Biochemist: The target is large ribosomal subunit protein mL53 from Aspidochirotida: MAKRAFEQVSLQFVKQIRLQFCPWEKSAKETRSFFSIIATNKVRETNPNCKFKTEVKHDGSTPQVLIEFDDGKKLLFKSEHLMCKEMVQKFTAIQQQKVAGAVNGGP

The starting nanobody, numbered sequentially along its chain, is: QVQLVESGGGLVQAGGSLRLSCAASGSNPNYFFMGWYRQAPGKQRELVAAIFLNEPPVYADSVKGRFTLSRDNAKNTVYLQMNSLKPEDTAVYYCNVEYGGEYWGQGTQVTVSS

In silico complex, binder last:
């Protein structure tokens, strides 16, 4: 079931993804799961130039994923209430908007 | 699909030691998160120790200095060496890995008698 929901994950137009989480925060699990989906070898093959950065915290801080696109725009997931599925859906929607923009000739 | 096989649990006297193993079988050995959680009766499952990517292992404060987590990447296996065991370490211990989602083992019982 999870594979179906993530079948079309692509990193095209994604410059960098930065994960920061504290293992002791219960909410970190959903954010880590999102990261684990977008960072598999198969997904990385959609854009080998996309850089992945990680930082493990020990201070109870709220988990976050910062995604920077090639056009300089950023998507930040920073909430103890976001589910993995919600993050995948939002990321995919925005990434697909970048694909549509490229077809229309935008830089 | 990842399958996790835990072993090494059992009954031990306070002050004793156990070594838990979690072998991941499946198609991809490059897991982002490998670790152990535990759940005592009537309590929430809690993180005990874990390795994320190439970072040093992290440990719950209640187990620091007593538990050591190590990984054998060639065998896709993580080990939890538990020393100086206390009755409060009694729990079901679960292996957890993350790569393309998360996976859990079936759990192995650790019982520490006083």
């Amino acid at each position: 079931m999870a594979k179906r929901a993530f079948e079309q994950v692509s990193l095209q137009f994604v410059k960098q993804i930065r994960l920061q989480f504290c293992p002791w925060e219960k909410s970190a699990k959903e954010t880590r799961s999102f990261f684990s989906i977008i960072a598999t070898n198969k997904v990385r093959e959609t854009n080998p130039n996309c850089k992945f950065k990680t930082e493990v915290k020990h201070d109870g801080s709220t988990p976050q994923v910062l995604i920077e696109f090639d056009d300089g725009k950023k998507l930040l997931f920073k909430s103890e209430h976001l589910m993995c599925k919600e993050m995948v859906q939002k990321f995919t929607a925005i990434q697909q908007q970048k694909v549509a923009g490229a077809v229309n000739g935008g830089p | 699909q990842v399958q996790l096989v835990e072993s090494g649990g059992g009954l031990v006297q306070a002050g004793g030691s156990l070594r838990l193993s979690c072998a991941a079988s499946g198609s991809n050995p490059n897991y982002f998160f490998m670790g152990w959680y535990r759940q005592a009766p009537g309590k929430q499952r809690e993180l005990v120790a874990a390795i994320f990517l190439n970072e040093p292992p992290v440990y719950a404060d209640s187990v620091k200095g007593r538990f050591t987590l190590s990984r054998d990447n060639a065998k896709n296996t993580v080990y939890l060496q538990m020393n100086s065991l206390k009755p409060e370490d009694t729990a079901v211990y679960y292996c957890n890995v993350e790569y393309g989602g998360e996976y859990w083992g079936q759990g192995t019982q650790v019982t520490v008698s006083s």

Structural biologist: All structures and outcomes here are computed, not measured.

Biochemist: In the first trial, is predicted binding lower or higher after swapping the nanobody's Leu53 to Val and Tyr99 to Ser?

Structural biologist: Much lower. Leu53 in CDR2 touches target Thr54, while Tyr99 in CDR3 rests on target Thr40 and hydrogen-bonds to Asn41's backbone. The variant has no reliable placement, and neither swap can be blamed individually. The starting design remains our template.

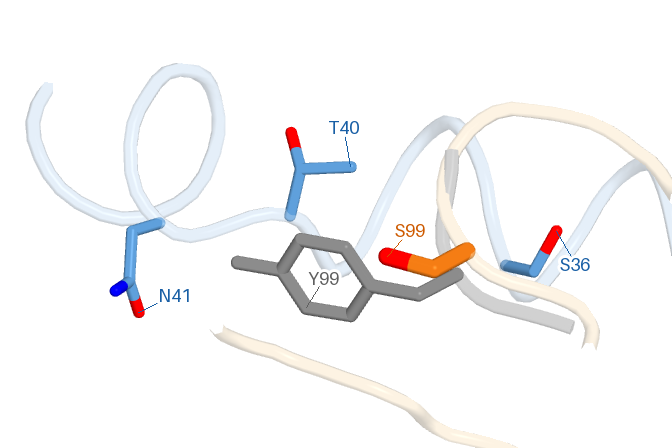
Tyr99 to Ser near target Ser36, Thr40 and Asn41, with the old side chain gray, the new one orange and target residues blue. In every panel, a dashed line is a polar contact in that particular model; some don't hold up in repeat predictions, and the text doesn't count them.

Biochemist: Does Phe32 to Gly, in CDR1, tighten or loosen the modelled complex?

Structural biologist: Neither. The ring's contacts with target Ser36 and Ala39 vanish, but the binder's Phe33 gains target Phe21 and Pro23, perhaps compensating.

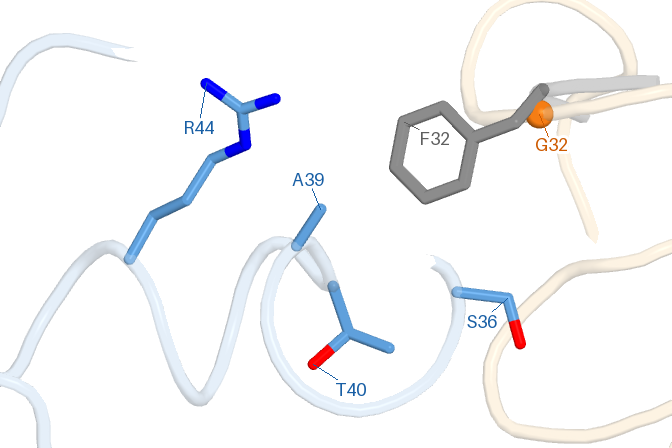
Phe32 to Gly near target Ser36, Ala39, Thr40 and Arg44.

Biochemist: Your verdict on Phe52 to Lys, in CDR2: help, hindrance or neither?

Structural biologist: A major predicted hindrance. Phe52 nestles among target Leu19, Phe21, Arg32, Phe35, Thr54 and Val56. Lysine yields no convincing complex, probably because this largely greasy pocket accommodates charge poorly.

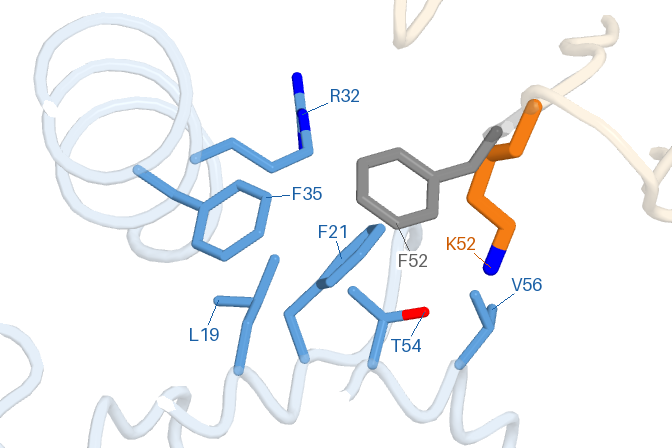
Phe52 to Lys, laid onto the earlier design's pose, among target Leu19, Phe21, Arg32, Phe35, Thr54 and Val56.

Biochemist: Would Phe52 to Ala make a stronger or weaker candidate?

Structural biologist: It looks equivalent in the model. Alanine only grazes target Phe21 and Val56, but the binder's Phe32 reaches target Leu19, and its Asn28 and Asn30 hydrogen-bond to target Asn41. These may offset the lost ring.

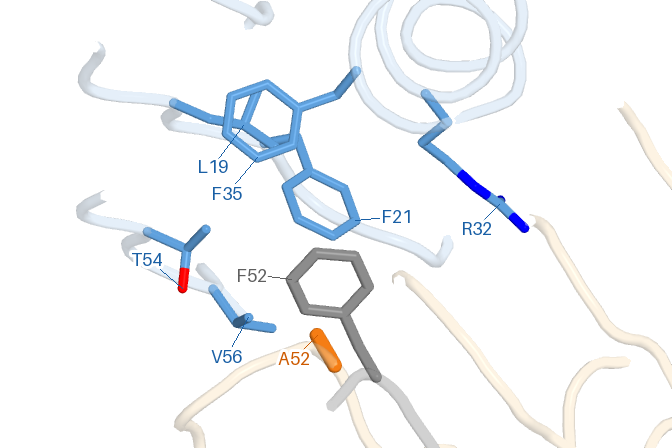
Phe52 to Ala among target Leu19, Phe21, Arg32, Phe35, Thr54 and Val56.

Biochemist: What's Glu102 to Leu, in CDR3, likely to do to binding?

Structural biologist: Diminish it, by prediction. Leucine still touches target Lys29 but cannot form glutamate's salt bridge, suggesting the charge matters. Framework Tyr37 also loses its hydrogen bond to target Arg32.

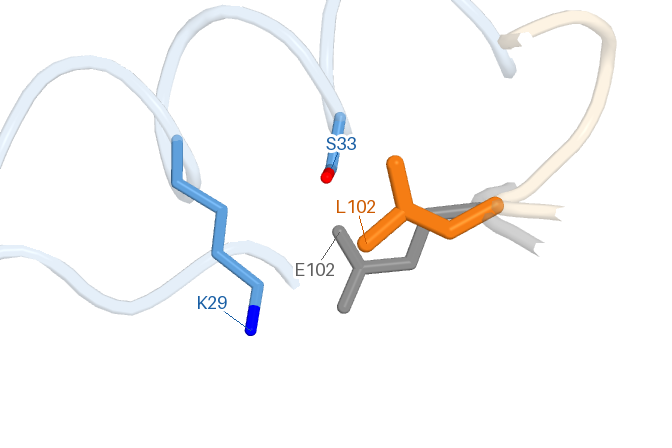
Glu102 to Leu near target Lys29 and Ser33.

Biochemist: Is predicted binding lower or higher with Phe52 to Glu and Leu53 to Tyr together?

Structural biologist: Far lower, with no dependable placement. Charge in Phe52's pocket is a plausible cause, though the bulkier tyrosine, replacing a contact with target Thr54, could contribute.

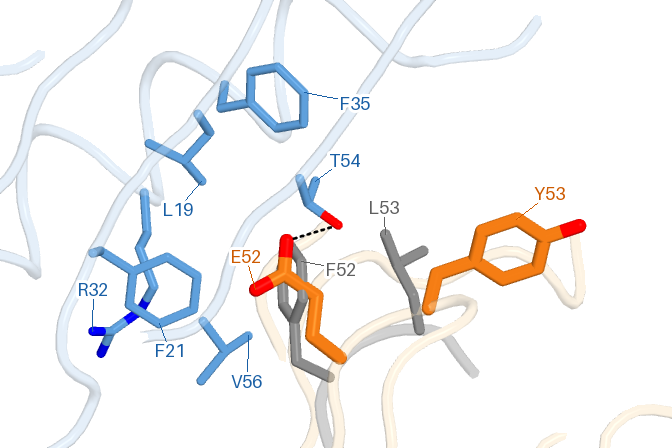
Phe52 to Glu and Leu53 to Tyr near target Leu19, Phe21, Arg32, Phe35, Thr54 and Val56.

Biochemist: Does Phe33 to Leu, in CDR1, tighten or loosen the modelled complex?

Structural biologist: It is essentially unchanged. Phe33 leans on target Arg32, which leucine merely brushes. The binder's Phe32 picks up target Arg32 and Leu19, while Phe52 loses some packing, so the changes may cancel.

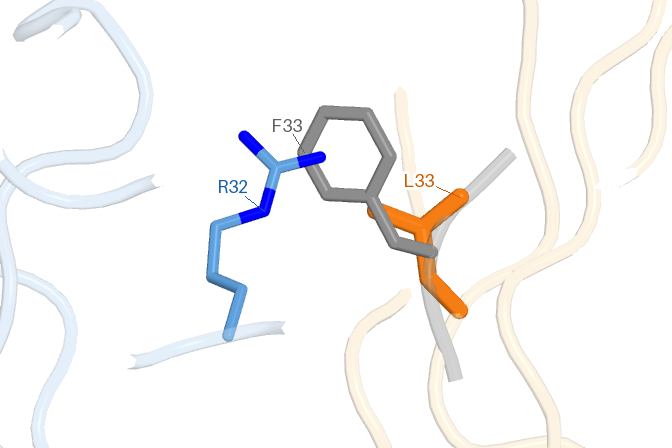
Phe33 to Leu beside target Arg32.

Biochemist: Is Phe52 to Gln a help or a hindrance?

Structural biologist: A severe predicted hindrance, leaving no credible complex. Glutamine is neutral, so polarity alone may be enough to upset the pocket around target Phe21 and Phe35.

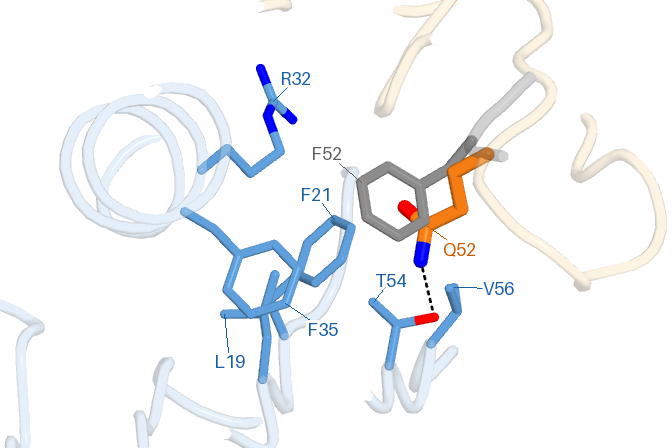
Phe52 to Gln among target Leu19, Phe21, Arg32, Phe35, Thr54 and Val56.

Biochemist: Would Tyr99 to Val be a stronger or weaker candidate?

Structural biologist: Stronger, the model suggests, and it becomes the template. Valine gives up target Thr40 and Asn41 and makes no lasting contact itself. Elsewhere, binder Phe32 trades target Ala39 for Phe35, Phe33 gains target Pro23, and framework Leu47 forms a backbone hydrogen bond with target Trp24, although Tyr37 releases target Arg32. The benefit may come from this resettling.

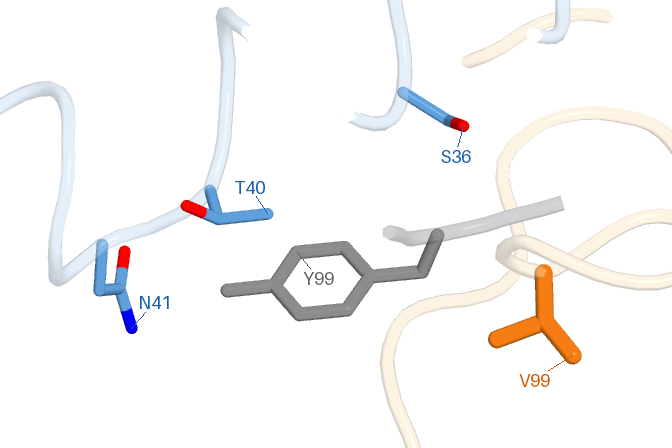
Tyr99 to Val near target Ser36, Thr40 and Asn41.

Biochemist: What are Tyr59 to Phe, in CDR2, and Glu98 to Phe, in CDR3, likely to do together?

Structural biologist: Sharply diminish predicted binding; no trustworthy placement emerges. Tyr59 only skims target Trp24 and His58, whereas Glu98 forms a salt bridge with target Arg32. I suspect the lost bridge, but this trial cannot separate the swaps.

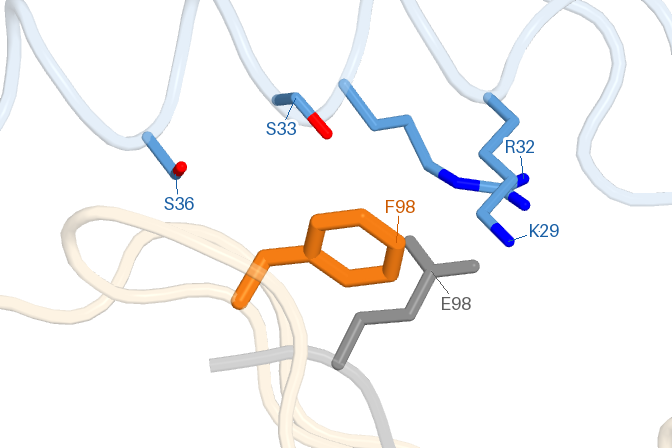
Glu98 to Phe near target Lys29, Arg32, Ser33 and Ser36.

Biochemist: Is predicted binding lower or higher after Asn96 to Gln, in CDR3?

Structural biologist: Essentially the same. Neither amide keeps contact with the target, and the binder's Leu53 slips off target Phe35 without evident cost.

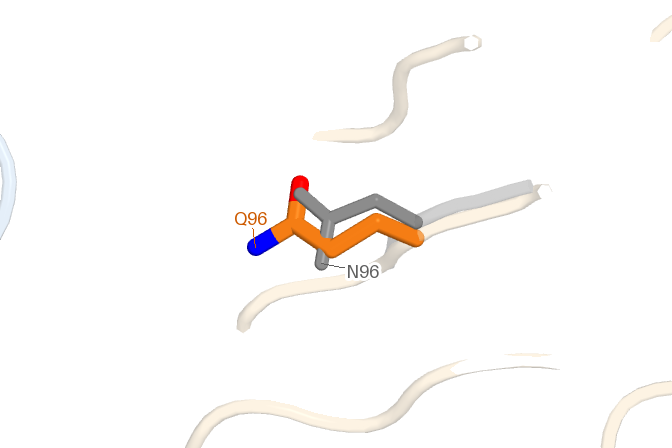
Asn96 to Gln, with no target residue close enough to draw.

Biochemist: Does the binder's Glu55 to Asn, in CDR2, tighten or loosen the modelled complex?

Structural biologist: It tightens it, giving a new template. Both residues hydrogen-bond to target Thr54 and lie against Val56, so contacts don't explain the gain. Removing a negative charge near the target's own Glu55 might ease repulsion.

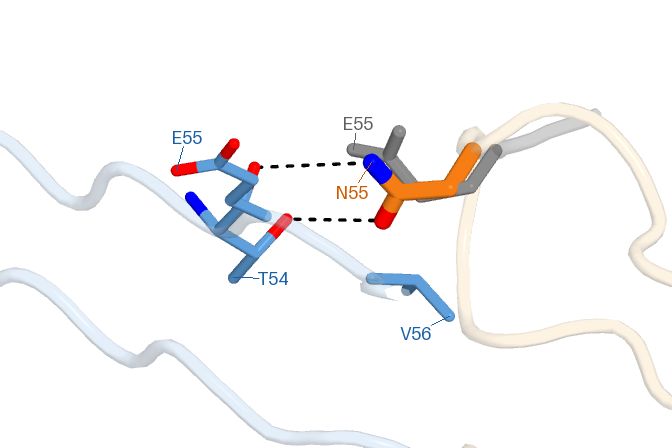
Binder Glu55 to Asn beside target Thr54, Glu55 and Val56.

Biochemist: Your verdict on Glu98 to Ser?

Structural biologist: A large predicted hindrance, with no reliable complex. Short, neutral serine cannot replace the salt bridge to target Arg32. Neither it nor phenylalanine supplies a negative charge, which points to the carboxylate as the essential feature.

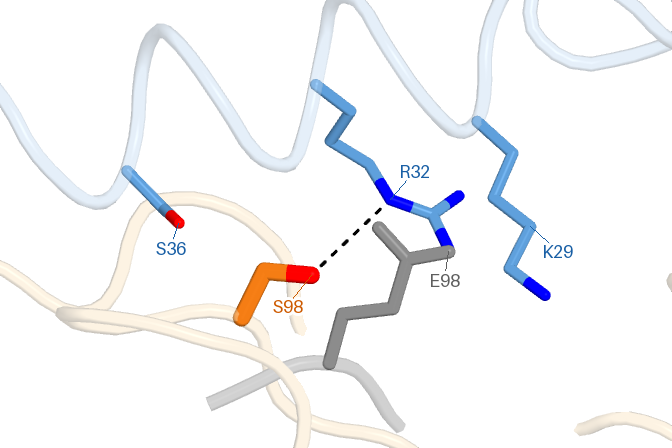
Glu98 to Ser near target Lys29, Arg32 and Ser36.

Biochemist: Would Asn55 to Gly be a stronger or weaker candidate?

Structural biologist: Much weaker, by prediction. Glycine lets go of target Thr54 and Val56, and the nanobody shifts, pulling its Phe33 off target Phe21 and Pro23. Removing charge is apparently not enough; a side chain seems necessary to hold this strand.

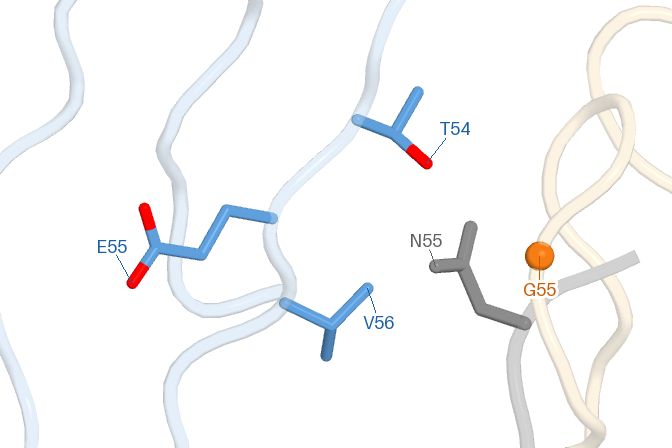
Binder Asn55 to Gly beside target Thr54, Glu55 and Val56.

Biochemist: What's Tyr59 to Phe likely to do alone?

Structural biologist: Likely nothing to predicted binding, so the template keeps tyrosine. Position 59 now hydrogen-bonds to target His58 through its backbone, which needs no hydroxyl. This further implicates Glu98 in the earlier paired trial.

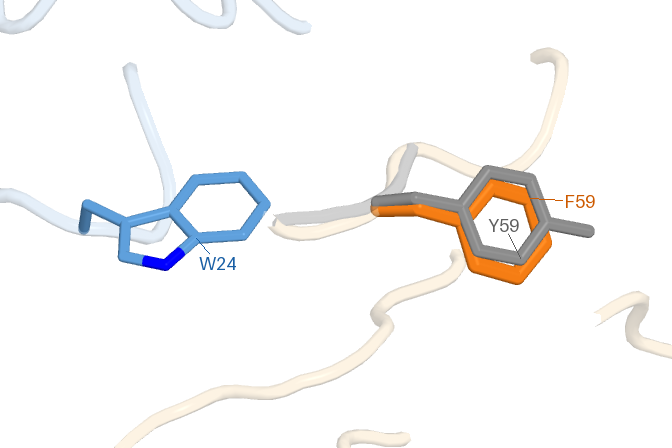
Tyr59 to Phe near target Trp24.

Biochemist: Is predicted binding lower or higher after Phe52 to Leu?

Structural biologist: Far lower. Of the pocket's residues, leucine keeps only target Phe21 and Val56. The nanobody shifts, and its Phe33 loses target Phe21 and Pro23. Being hydrophobic evidently isn't sufficient. The contacts don't explain why alanine fared better, though that was on an earlier template.

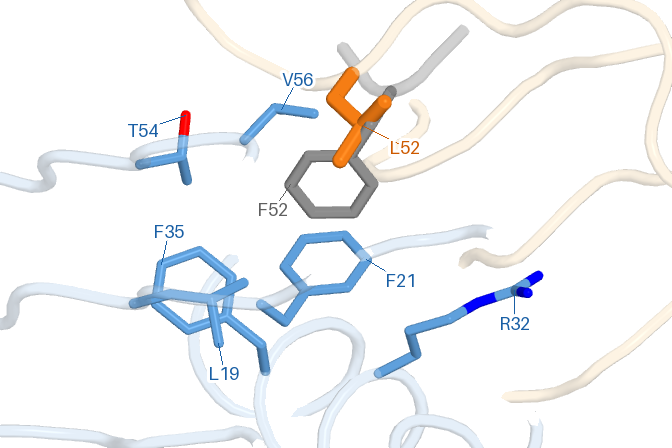
Phe52 to Leu among target Leu19, Phe21, Arg32, Phe35, Thr54 and Val56.

Biochemist: Do Phe33 to Met and Tyr59 to Asn together tighten or loosen the modelled complex?

Structural biologist: They tighten it, and both enter the template. Methionine retains target Phe21, Pro23 and Arg32, and asparagine keeps the backbone bond to target His58. Flexible methionine may fit more comfortably, but the contacts don't explain the gain, and neither swap can take sole credit.

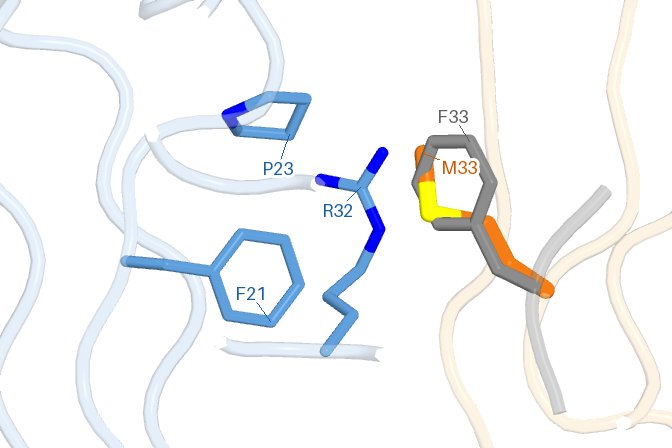
Phe33 to Met beside target Phe21, Pro23 and Arg32.

Biochemist: Which design is best overall?

Structural biologist: That one, carrying Phe33 to Met, Glu55 to Asn, Tyr59 to Asn and Tyr99 to Val. It is predicted to bind far better than the start, with a confidently modelled interface: QVQLVESGGGLVQAGGSLRLSCAASGSNPNYFMMGWYRQAPGKQRELVAAIFLNNPPVNADSVKGRFTLSRDNAKNTVYLQMNSLKPEDTAVYYCNVEVGGEYWGQGTQVTVSS

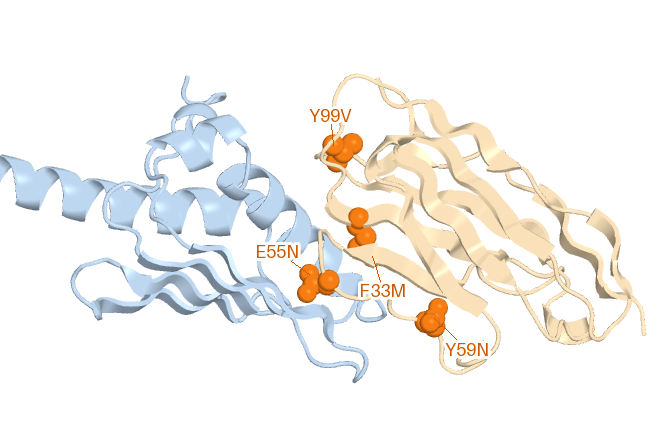
The whole final complex, with the target pale blue, the binder pale orange and side chains that differ from the start as orange spheres.

Biochemist: So what does this target want from a binder?

Structural biologist: The predictions favor phenylalanine at binder position 52, filling the pocket around target Phe21, Phe35 and Val56, and glutamates at 98 and 102, pairing with target Arg32 and Lys29. They favor a neutral hydrogen-bonding side chain at 55 against target Thr54, a nonpolar one at 33 over target Phe21 and Pro23, and valine over tyrosine at 99. Binder Leu47, Val58 and Ala60 cover target Trp24, though their roles are untested, while 32, 59 and 96 appear more forgiving. The predictions argue against charged or polar residues or leucine at 52, glycine at 55, and removing the negative charge at 102 or, especially, 98.